Engineer: The target is a thioredoxin domain-containing protein from Lachnospiraceae.

Target sequence: MMYNDGESMRNDGESMRIEVKQYGSETCAPCVAIRRKLEEWQRAHPTVKYSYLPIEVHQEEAAQKGILSVPTVIAEIDGTEVARESGYFSLDKMLARLERYMKMAGETEL

Starting nanobody, numbered sequentially along the chain: QWQLVESGGGLVQAGGSLRLSCTASGFILSDLGNGWYRQTAGNEREWVAFIDTDGDIFYADSVKGRFTISRDNAKNTVYLQMNSLKPEDTAVYYCAAFPKYSGRDPDYWGQGTPVTVSS

Predicted complex (target, then binder):
Amino acid sequence: MMYNDGESMRNDGESMRIEVKQYGSETCAPCVAIRRKLEEWQRAHPTVKYSYLPIEVHQEEAAQKGILSVPTVIAEIDGTEVARESGYFSLDKMLARLERYMKMAGETEL
Amino acid sequence: QWQLVESGGGLVQAGGSLRLSCTASGFILSDLGNGWYRQTAGNEREWVAFIDTDGDIFYADSVKGRFTISRDNAKNTVYLQMNSLKPEDTAVYYCAAFPKYSGRDPDYWGQGTPVTVSS
Repeated sequence: MMYNDGESMRNDGESMRIEVKQYGSETCAPCVAIRRKLEEWQRAHPTVKYSYLPIEVHQEEAAQKGILSVPTVIAEIDGTEVARESGYFSLDKMLARLERYMKMAGETEL
Repeated sequence: QWQLVESGGGLVQAGGSLRLSCTASGFILSDLGNGWYRQTAGNEREWVAFIDTDGDIFYADSVKGRFTISRDNAKNTVYLQMNSLKPEDTAVYYCAAFPKYSGRDPDYWGQGTPVTVSS
């Protein structure tokens, strides 16, 4: 069994698609802090897609996703939301969990 | 009763320095995000410096390199060292704290300490 996710198989030629979406605002000090930390983290993990989404121009998407406050950070793996944090939280803990997923996926492929 | 009390404001000439202090009572500052904001007449409060719960520090571009935020957890106090002050730094300065569940805006504010920078 190539993967233990229960619903799909991942071939050697396919990579896990990890996307981190941040909803924020420039007038929000925690949002600026999280954006700078995510940009730095993403540079060390170039296969991760990072998107910063100002709520002022993404109001419909935010409403559809039930985003009630900023900052909100959503992590997706292969299009499936696997983590969501809102308000003021430990970004380091959230990112450490994502890094664990990436490592486990690599170990599974071995 | 939760309180944030600022001190250290005053009148200073351009190029001078001031150190603001903010002491919390009724809660532990290091459990929360902490920041300094400032407000000029007729404008909204704007953030100038922020410490997150991981201890990482952030500045607004307008003060970067001149202002330094720091925290003394034993005294439950956050400081703002303001160097190379300019007349445009004239404002009421507020200490603020973010509960873990708060979003964009702080829930706890101090009373404000006025800073006037004369040309």

Analyst: Every structure here, and every gain, loss or tie in binding, is computed rather than measured.

Engineer: The binder's Gly103, in CDR3, only grazes the target's Pro30, Ser69, Val70, Pro71 and Gly87. True or false: the Gly103Tyr mutant is predicted to bind better than the starting design.

Analyst: False, it is predicted to underperform, so the starting design is still the current lead. The mutant has no reliable placement on the target. Glycine has no side chain, and a spot so close to the target may lack room for a tyrosine ring.

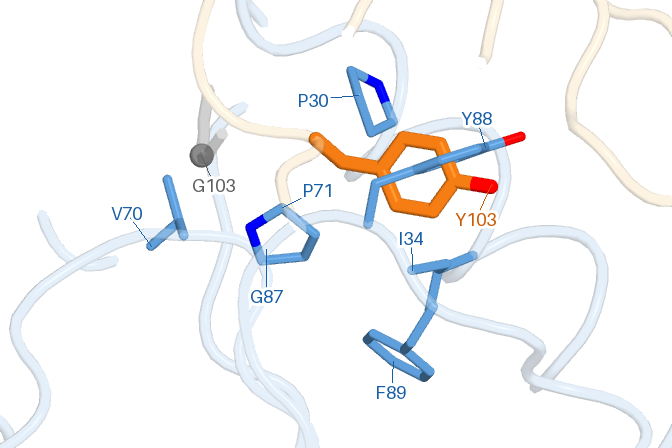
Gly103Tyr laid onto the earlier design's pose, with the old residue gray, the new one orange, and target residues including Pro30, Val70, Pro71 and Tyr88 blue. Each close-up shows one of several predicted models, with close polar atoms joined by dashes; only those that persist from model to model count as bonds in the text.

Engineer: Thr53, in the binder's CDR2, just brushes the target's Tyr88. What is the expected affinity change for Thr53Glu?

Analyst: An increase is expected, and this mutant becomes the current lead. Glu53 makes no consistent contact with the target in this model, so the contacts don't explain the gain.

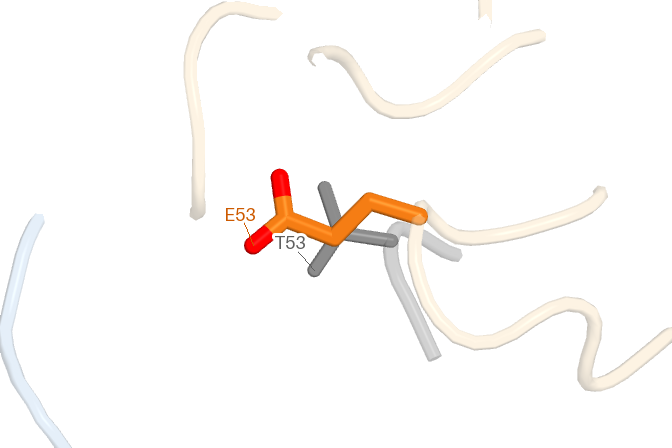
Thr53Glu, with the old binder laid onto the new pose and no target residue near enough to draw.

Engineer: Tyr101, in CDR3, forms a hydrogen bond with the target's Tyr88, backbone to backbone. Is Tyr101Trp likely to make the binder stickier?

Analyst: No, predicted binding is about unchanged, and the edit is not kept. Trp101 lightly touches the target's Glu85, Ser86, Tyr88 and Phe89, without that hydrogen bond. Loose contact from the larger ring may make up for the missing bond.

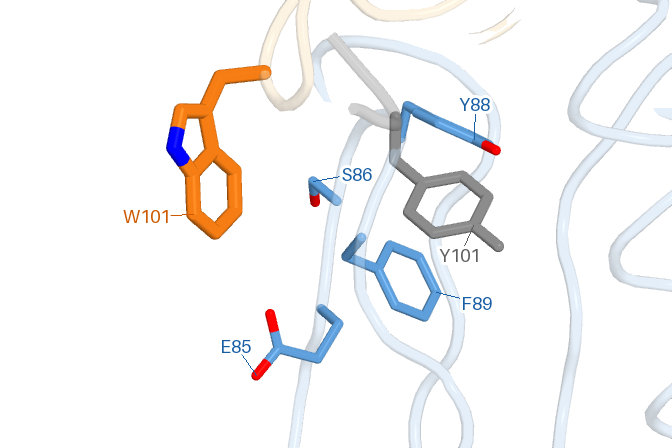
Tyr101Trp, with the old binder laid onto the new pose, beside target residues Glu85, Ser86, Tyr88 and Phe89.

Engineer: The binder's Phe50, in CDR2, rests against Ala29, Pro30 and Ala33 on a target helix. Describe the change in predicted affinity from Phe50Trp.

Analyst: Predicted affinity falls steeply, and the current lead stands. No dependable bound structure emerges. Those small target residues offer a shallow, nonpolar surface that suits a phenyl ring, and tryptophan's double ring is probably too bulky to lie in the same space.

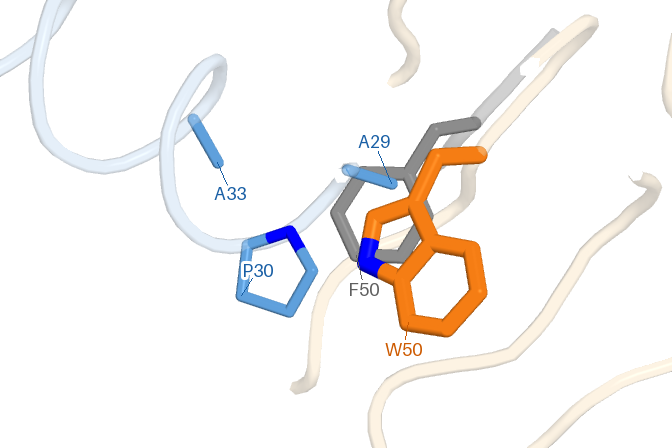
Phe50Trp beside target residues Ala29, Pro30 and Ala33.

Engineer: Take the same ring on the same helical patch, and rate Phe50Ala as positive, negative or null for affinity.

Analyst: Strongly negative, by prediction, so Phe50 stays. Again the binding arrangement is uncertain. Alanine presumably leaves a gap where the ring covers the helix. With both a larger and a smaller residue faring badly, this position seems to need a close match in size.

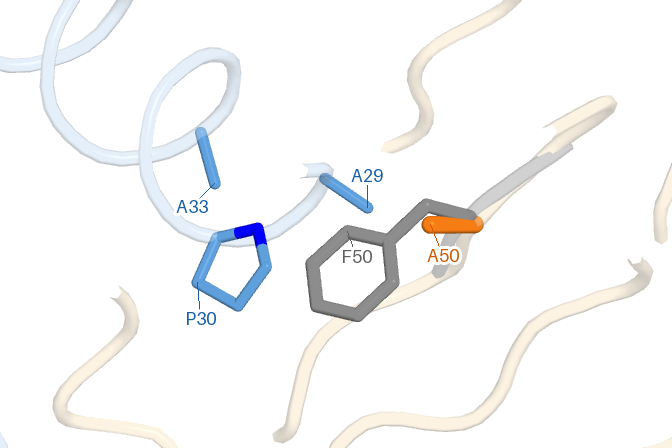
Phe50Ala laid onto the earlier design's pose, with target residues Ala29, Pro30 and Ala33.

Engineer: The binder's Asp52, in CDR2, makes a salt bridge with the target's Lys37. Is the Asp52Glu mutant worse at binding than the current lead?

Analyst: Yes, it is predicted to be far worse, and it is set aside. Its position on the target is too uncertain to read contacts from. Glutamate keeps the negative charge but adds a methylene group, which suggests that the carboxylate's exact reach matters here.

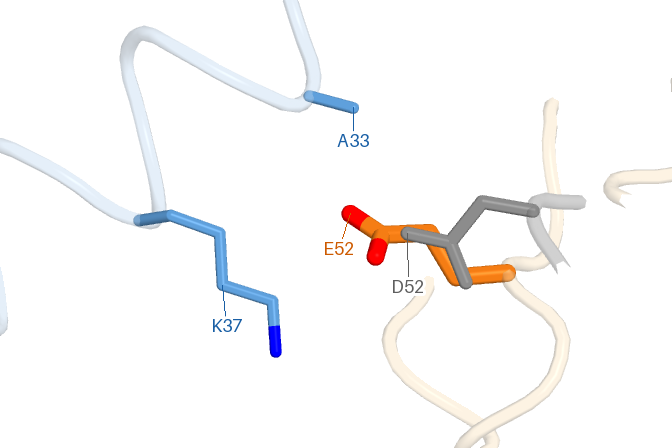
Asp52Glu with target residues Ala33 and Lys37.

Engineer: Phe98, in the binder's CDR3, lies against the target's Pro30. True or false: the Phe98Met mutant would outperform the current lead in predicted binding.

Analyst: False, it is predicted to underperform by a wide margin, so Phe98 remains. There is no trustworthy picture of this complex. Aromatic rings stack well on proline, and methionine, though hydrophobic, is flexible and has no flat face, which may account for the loss.

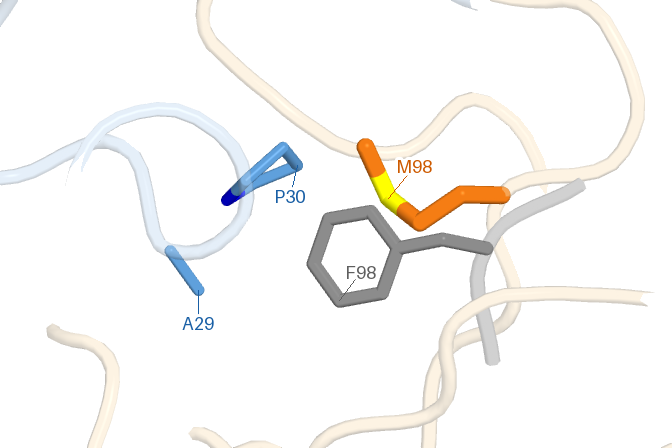
Phe98Met next to target residues Ala29 and Pro30.

Engineer: The binder's Arg104, also in CDR3, leans on the target's Cys28, and its backbone hydrogen-bonds to that of the target's Val70. What affinity change is expected for Arg104Thr?

Analyst: A large predicted decrease, so the edit is dropped. The mutant settles into no convincing pose. Threonine is short and branches right beside the backbone, so it may both lose the reach to Cys28 and disturb the pairing with Val70.

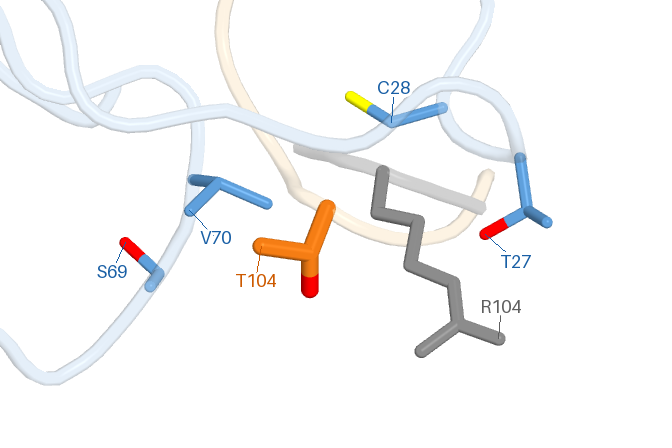
Arg104Thr among target residues Thr27, Cys28, Ser69 and Val70.

Engineer: Phe58, in the binder's CDR2, sits against Ala33 and Arg36 on the target helix. Is Phe58Tyr likely to make the binder stickier?

Analyst: Yes, it is predicted to be stickier, and it joins Thr53Glu in the current lead. Tyr58 keeps both contacts and adds the target's Val32. The likely benefit is that the ring is preserved while the hydroxyl extends it, covering a little more of the helix.

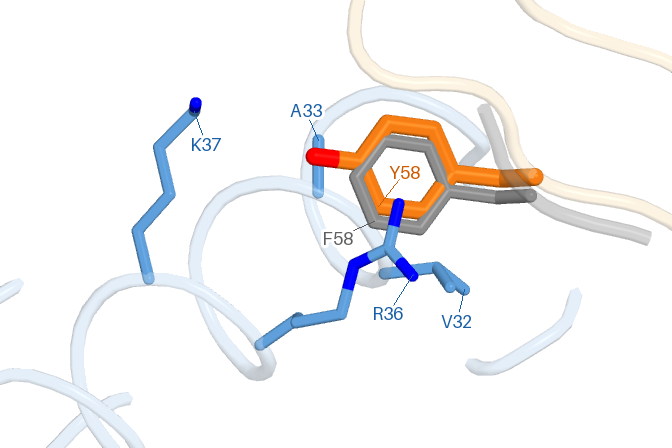
Phe58Tyr alongside target residues Val32, Ala33, Arg36 and Lys37.

Engineer: Next door in CDR2, the backbone of the binder's Ile57 hydrogen-bonds to the target's Arg36. Describe what Ile57Thr does to predicted affinity.

Analyst: Predicted affinity rises, and the edit is carried into the current lead. Thr57 makes the same backbone bond, while the binder's Lys100 loses its contact with the target's Tyr88. Neither accounts for the gain. A smaller, more polar side chain may simply suit this part of CDR2.

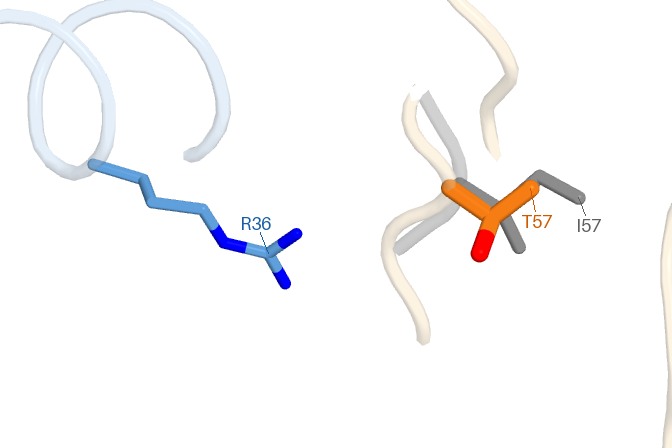
Ile57Thr near the target's Arg36.

Engineer: The binder's Asp56 is another CDR2 residue in a salt bridge with the target's Lys37. Rate Asp56Ser as positive, negative or null for affinity.

Analyst: Negative, according to the prediction, so Asp56 stays. Ser56 has no salt bridge and only skims the target's Arg36. Elsewhere, the binder's Phe50 gains contact with the target's Pro30, and its Glu53 with the target's Tyr88. These apparently don't repay the loss of a negative charge beside the lysine.

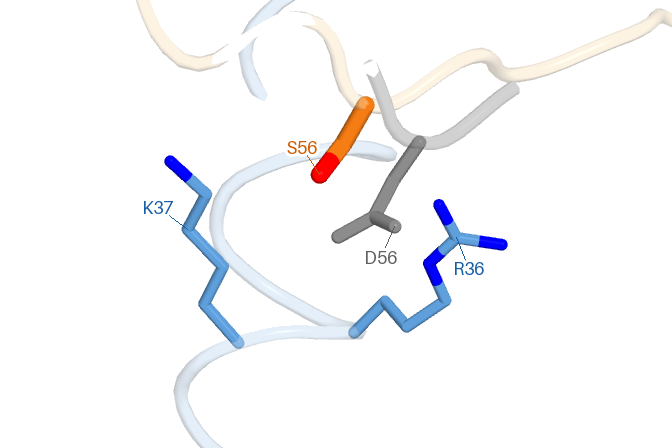
Asp56Ser with target residues Arg36 and Lys37.

Engineer: In the current lead, Arg104 touches both Cys28 and Val70 of the target and keeps its backbone bond to Val70. Is the Arg104Val mutant worse at binding?

Analyst: Yes, much worse as modelled, and it is not kept. Val104 still touches Val70 but loses Cys28 and the backbone bond, although the binder's Lys100 regains contact with the target's Tyr88. Valine is shaped like threonine, which supports the idea that short, branched side chains fit poorly against these target loops.

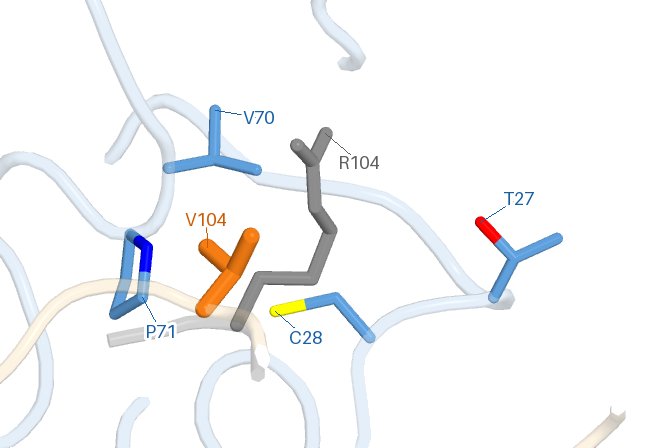
Arg104Val among target residues Thr27, Cys28, Val70 and Pro71.

Engineer: Pro99, in the binder's CDR3, makes only glancing contact with the target's Tyr88. True or false: the Pro99Gly mutant is predicted to outperform the current lead.

Analyst: True, it is predicted to bind better, and it becomes the current lead. Gly99 itself still hardly touches Tyr88, but that target residue gains other partners. The backbone of the binder's Gly33 hydrogen-bonds to it, and the binder's Glu53 both hydrogen-bonds to it and rests against it. Removing proline's rigid ring plausibly lets the binder's loops settle more closely around the tyrosine.

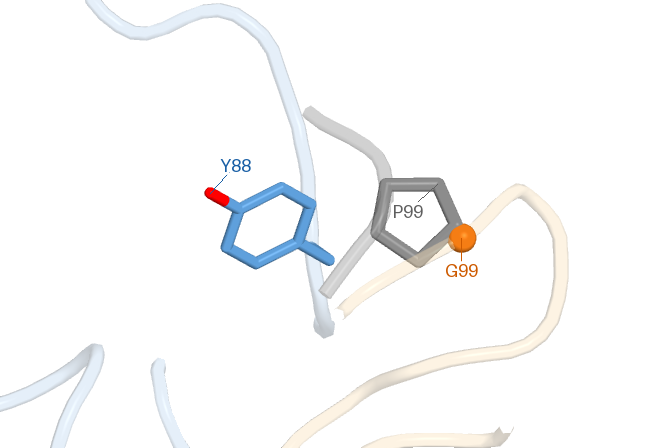
Pro99Gly beside the target's Tyr88.

Engineer: The binder's Gly33, with that backbone bond to the target's Tyr88, sits in CDR1. What is the expected affinity change for Gly33Phe?

Analyst: A large decrease is expected, so the glycine stays. Phe33 reaches the target's Ala29, Pro30 and Ala33, but the bond to Tyr88 disappears, as does a contact between the binder's Phe98 and that tyrosine. The new ring probably takes up space that Tyr88 needs. Added hydrophobic contact can cost more than it brings if it displaces something else.

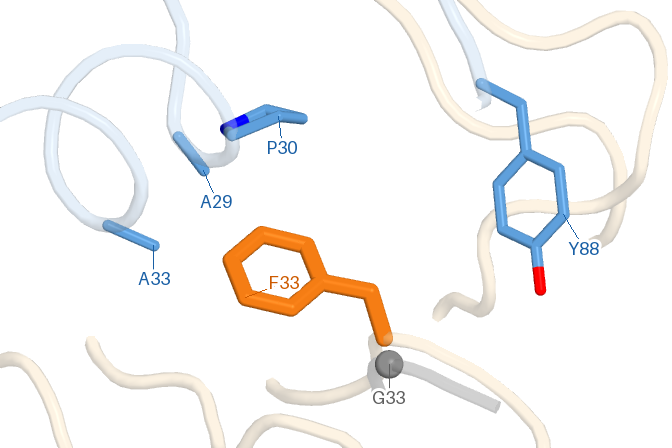
Gly33Phe with target residues Ala29, Pro30, Ala33 and Tyr88.

Engineer: In the current lead's CDR3, Phe98 touches both Pro30 and Tyr88 of the target. Is Phe98Leu likely to make the binder stickier?

Analyst: No, it is predicted to be less sticky, and the current lead holds. Leu98 keeps Pro30 but not Tyr88. The binder also loses Gly33's bond to the target's Tyr88 and Arg104's packing against the target's Val70, though its Phe50 picks up a contact with Tyr88. Together with the methionine result, this suggests that position 98 needs the ring's shape as well as its hydrophobicity.

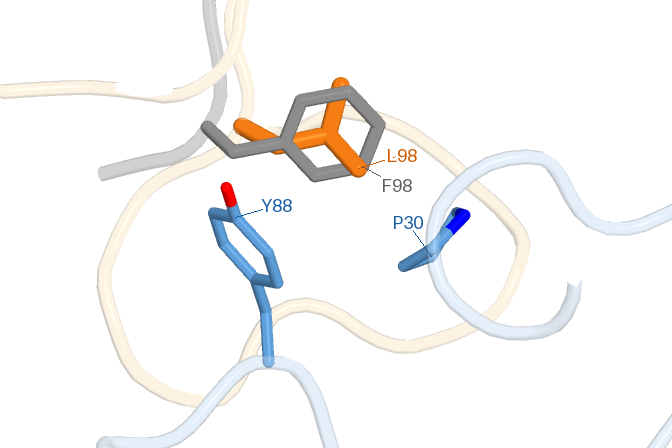
Phe98Leu next to target residues Pro30 and Tyr88.

Engineer: Return to the binder's Arg104, lying against the target's Cys28 and Val70 with a backbone bond to the latter. Describe the change in predicted affinity from Arg104Lys.

Analyst: Predicted affinity holds steady, so the current lead keeps arginine. Lys104 preserves both contacts and the backbone bond and adds the target's Thr27, while the binder's Phe50 gains contact with the target's Tyr88. A long side chain with no branch near the backbone seems to be enough. Arginine and lysine are also both positive, unlike threonine and valine, so these mutants don't separate shape from charge.

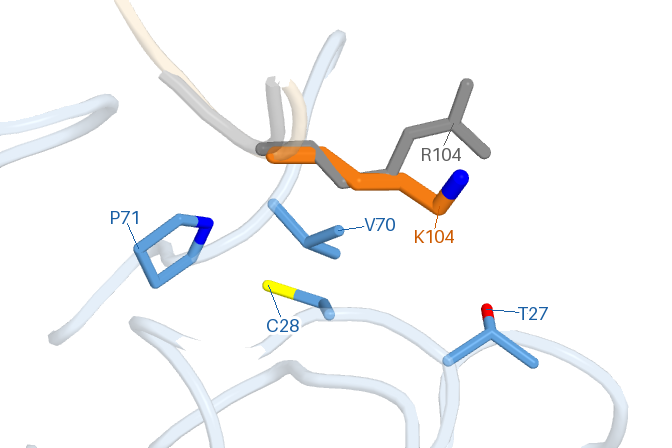
Arg104Lys among target residues Thr27, Cys28, Val70 and Pro71.

Engineer: Which design comes out best overall?

Analyst: The one carrying Thr53Glu, Ile57Thr, Phe58Tyr and Pro99Gly. It is predicted to bind far better than the starting design, and its interface is modelled with confidence.

Final sequence: QWQLVESGGGLVQAGGSLRLSCTASGFILSDLGNGWYRQTAGNEREWVAFIDEDGDTYYADSVKGRFTISRDNAKNTVYLQMNSLKPEDTAVYYCAAFGKYSGRDPDYWGQGTPVTVSS

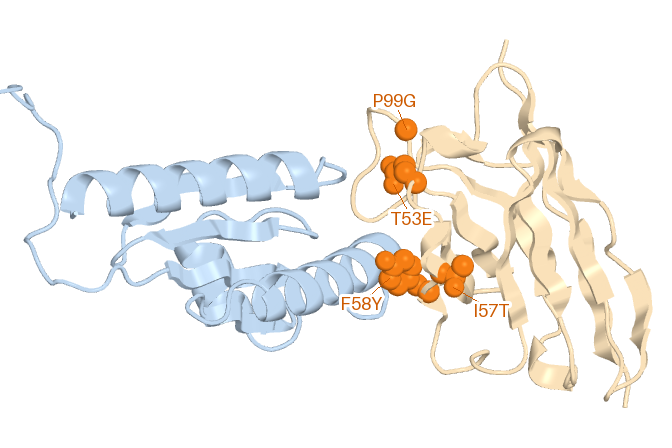
The whole final complex, with the target pale blue, the binder pale orange, and the side chains that differ from the start as orange spheres.

Engineer: What does this target want from a binder?

Analyst: Along the target helix from Ala29 to Arg36, the predictions favor well-fitted aromatic rings: phenylalanine at binder positions 50 and 98, and tyrosine at 58. The framework's Trp47, which no edit tests, also covers the target's Thr27, Ala29 and Val32 and hydrogen-bonds to the backbone of its Glu26.

Around the target's Lys37, they favor short acidic side chains. The binder's Asp52, Asp54 and Asp56 all form salt bridges with it, although Asp54 also lies near the like charge of the target's Asp92.

Around the target's Tyr88, they favor room and hydrogen bonds: glycine at binder positions 33 and 99, glutamate at 53, and the ring of Phe98, with Ser102 adding packing and a backbone bond. Against the target's Cys28 and Val70, they favor arginine or lysine at binder position 104, with its backbone paired to Val70. Threonine is preferred over isoleucine at binder position 57, for reasons the contacts leave open.

On the binder, the predictions argue against bulky rings at 33 or 103, a larger or much smaller residue at 50, a nonaromatic one at 98, a longer acid at 52, loss of the charge at 56, and short, branched side chains at 104.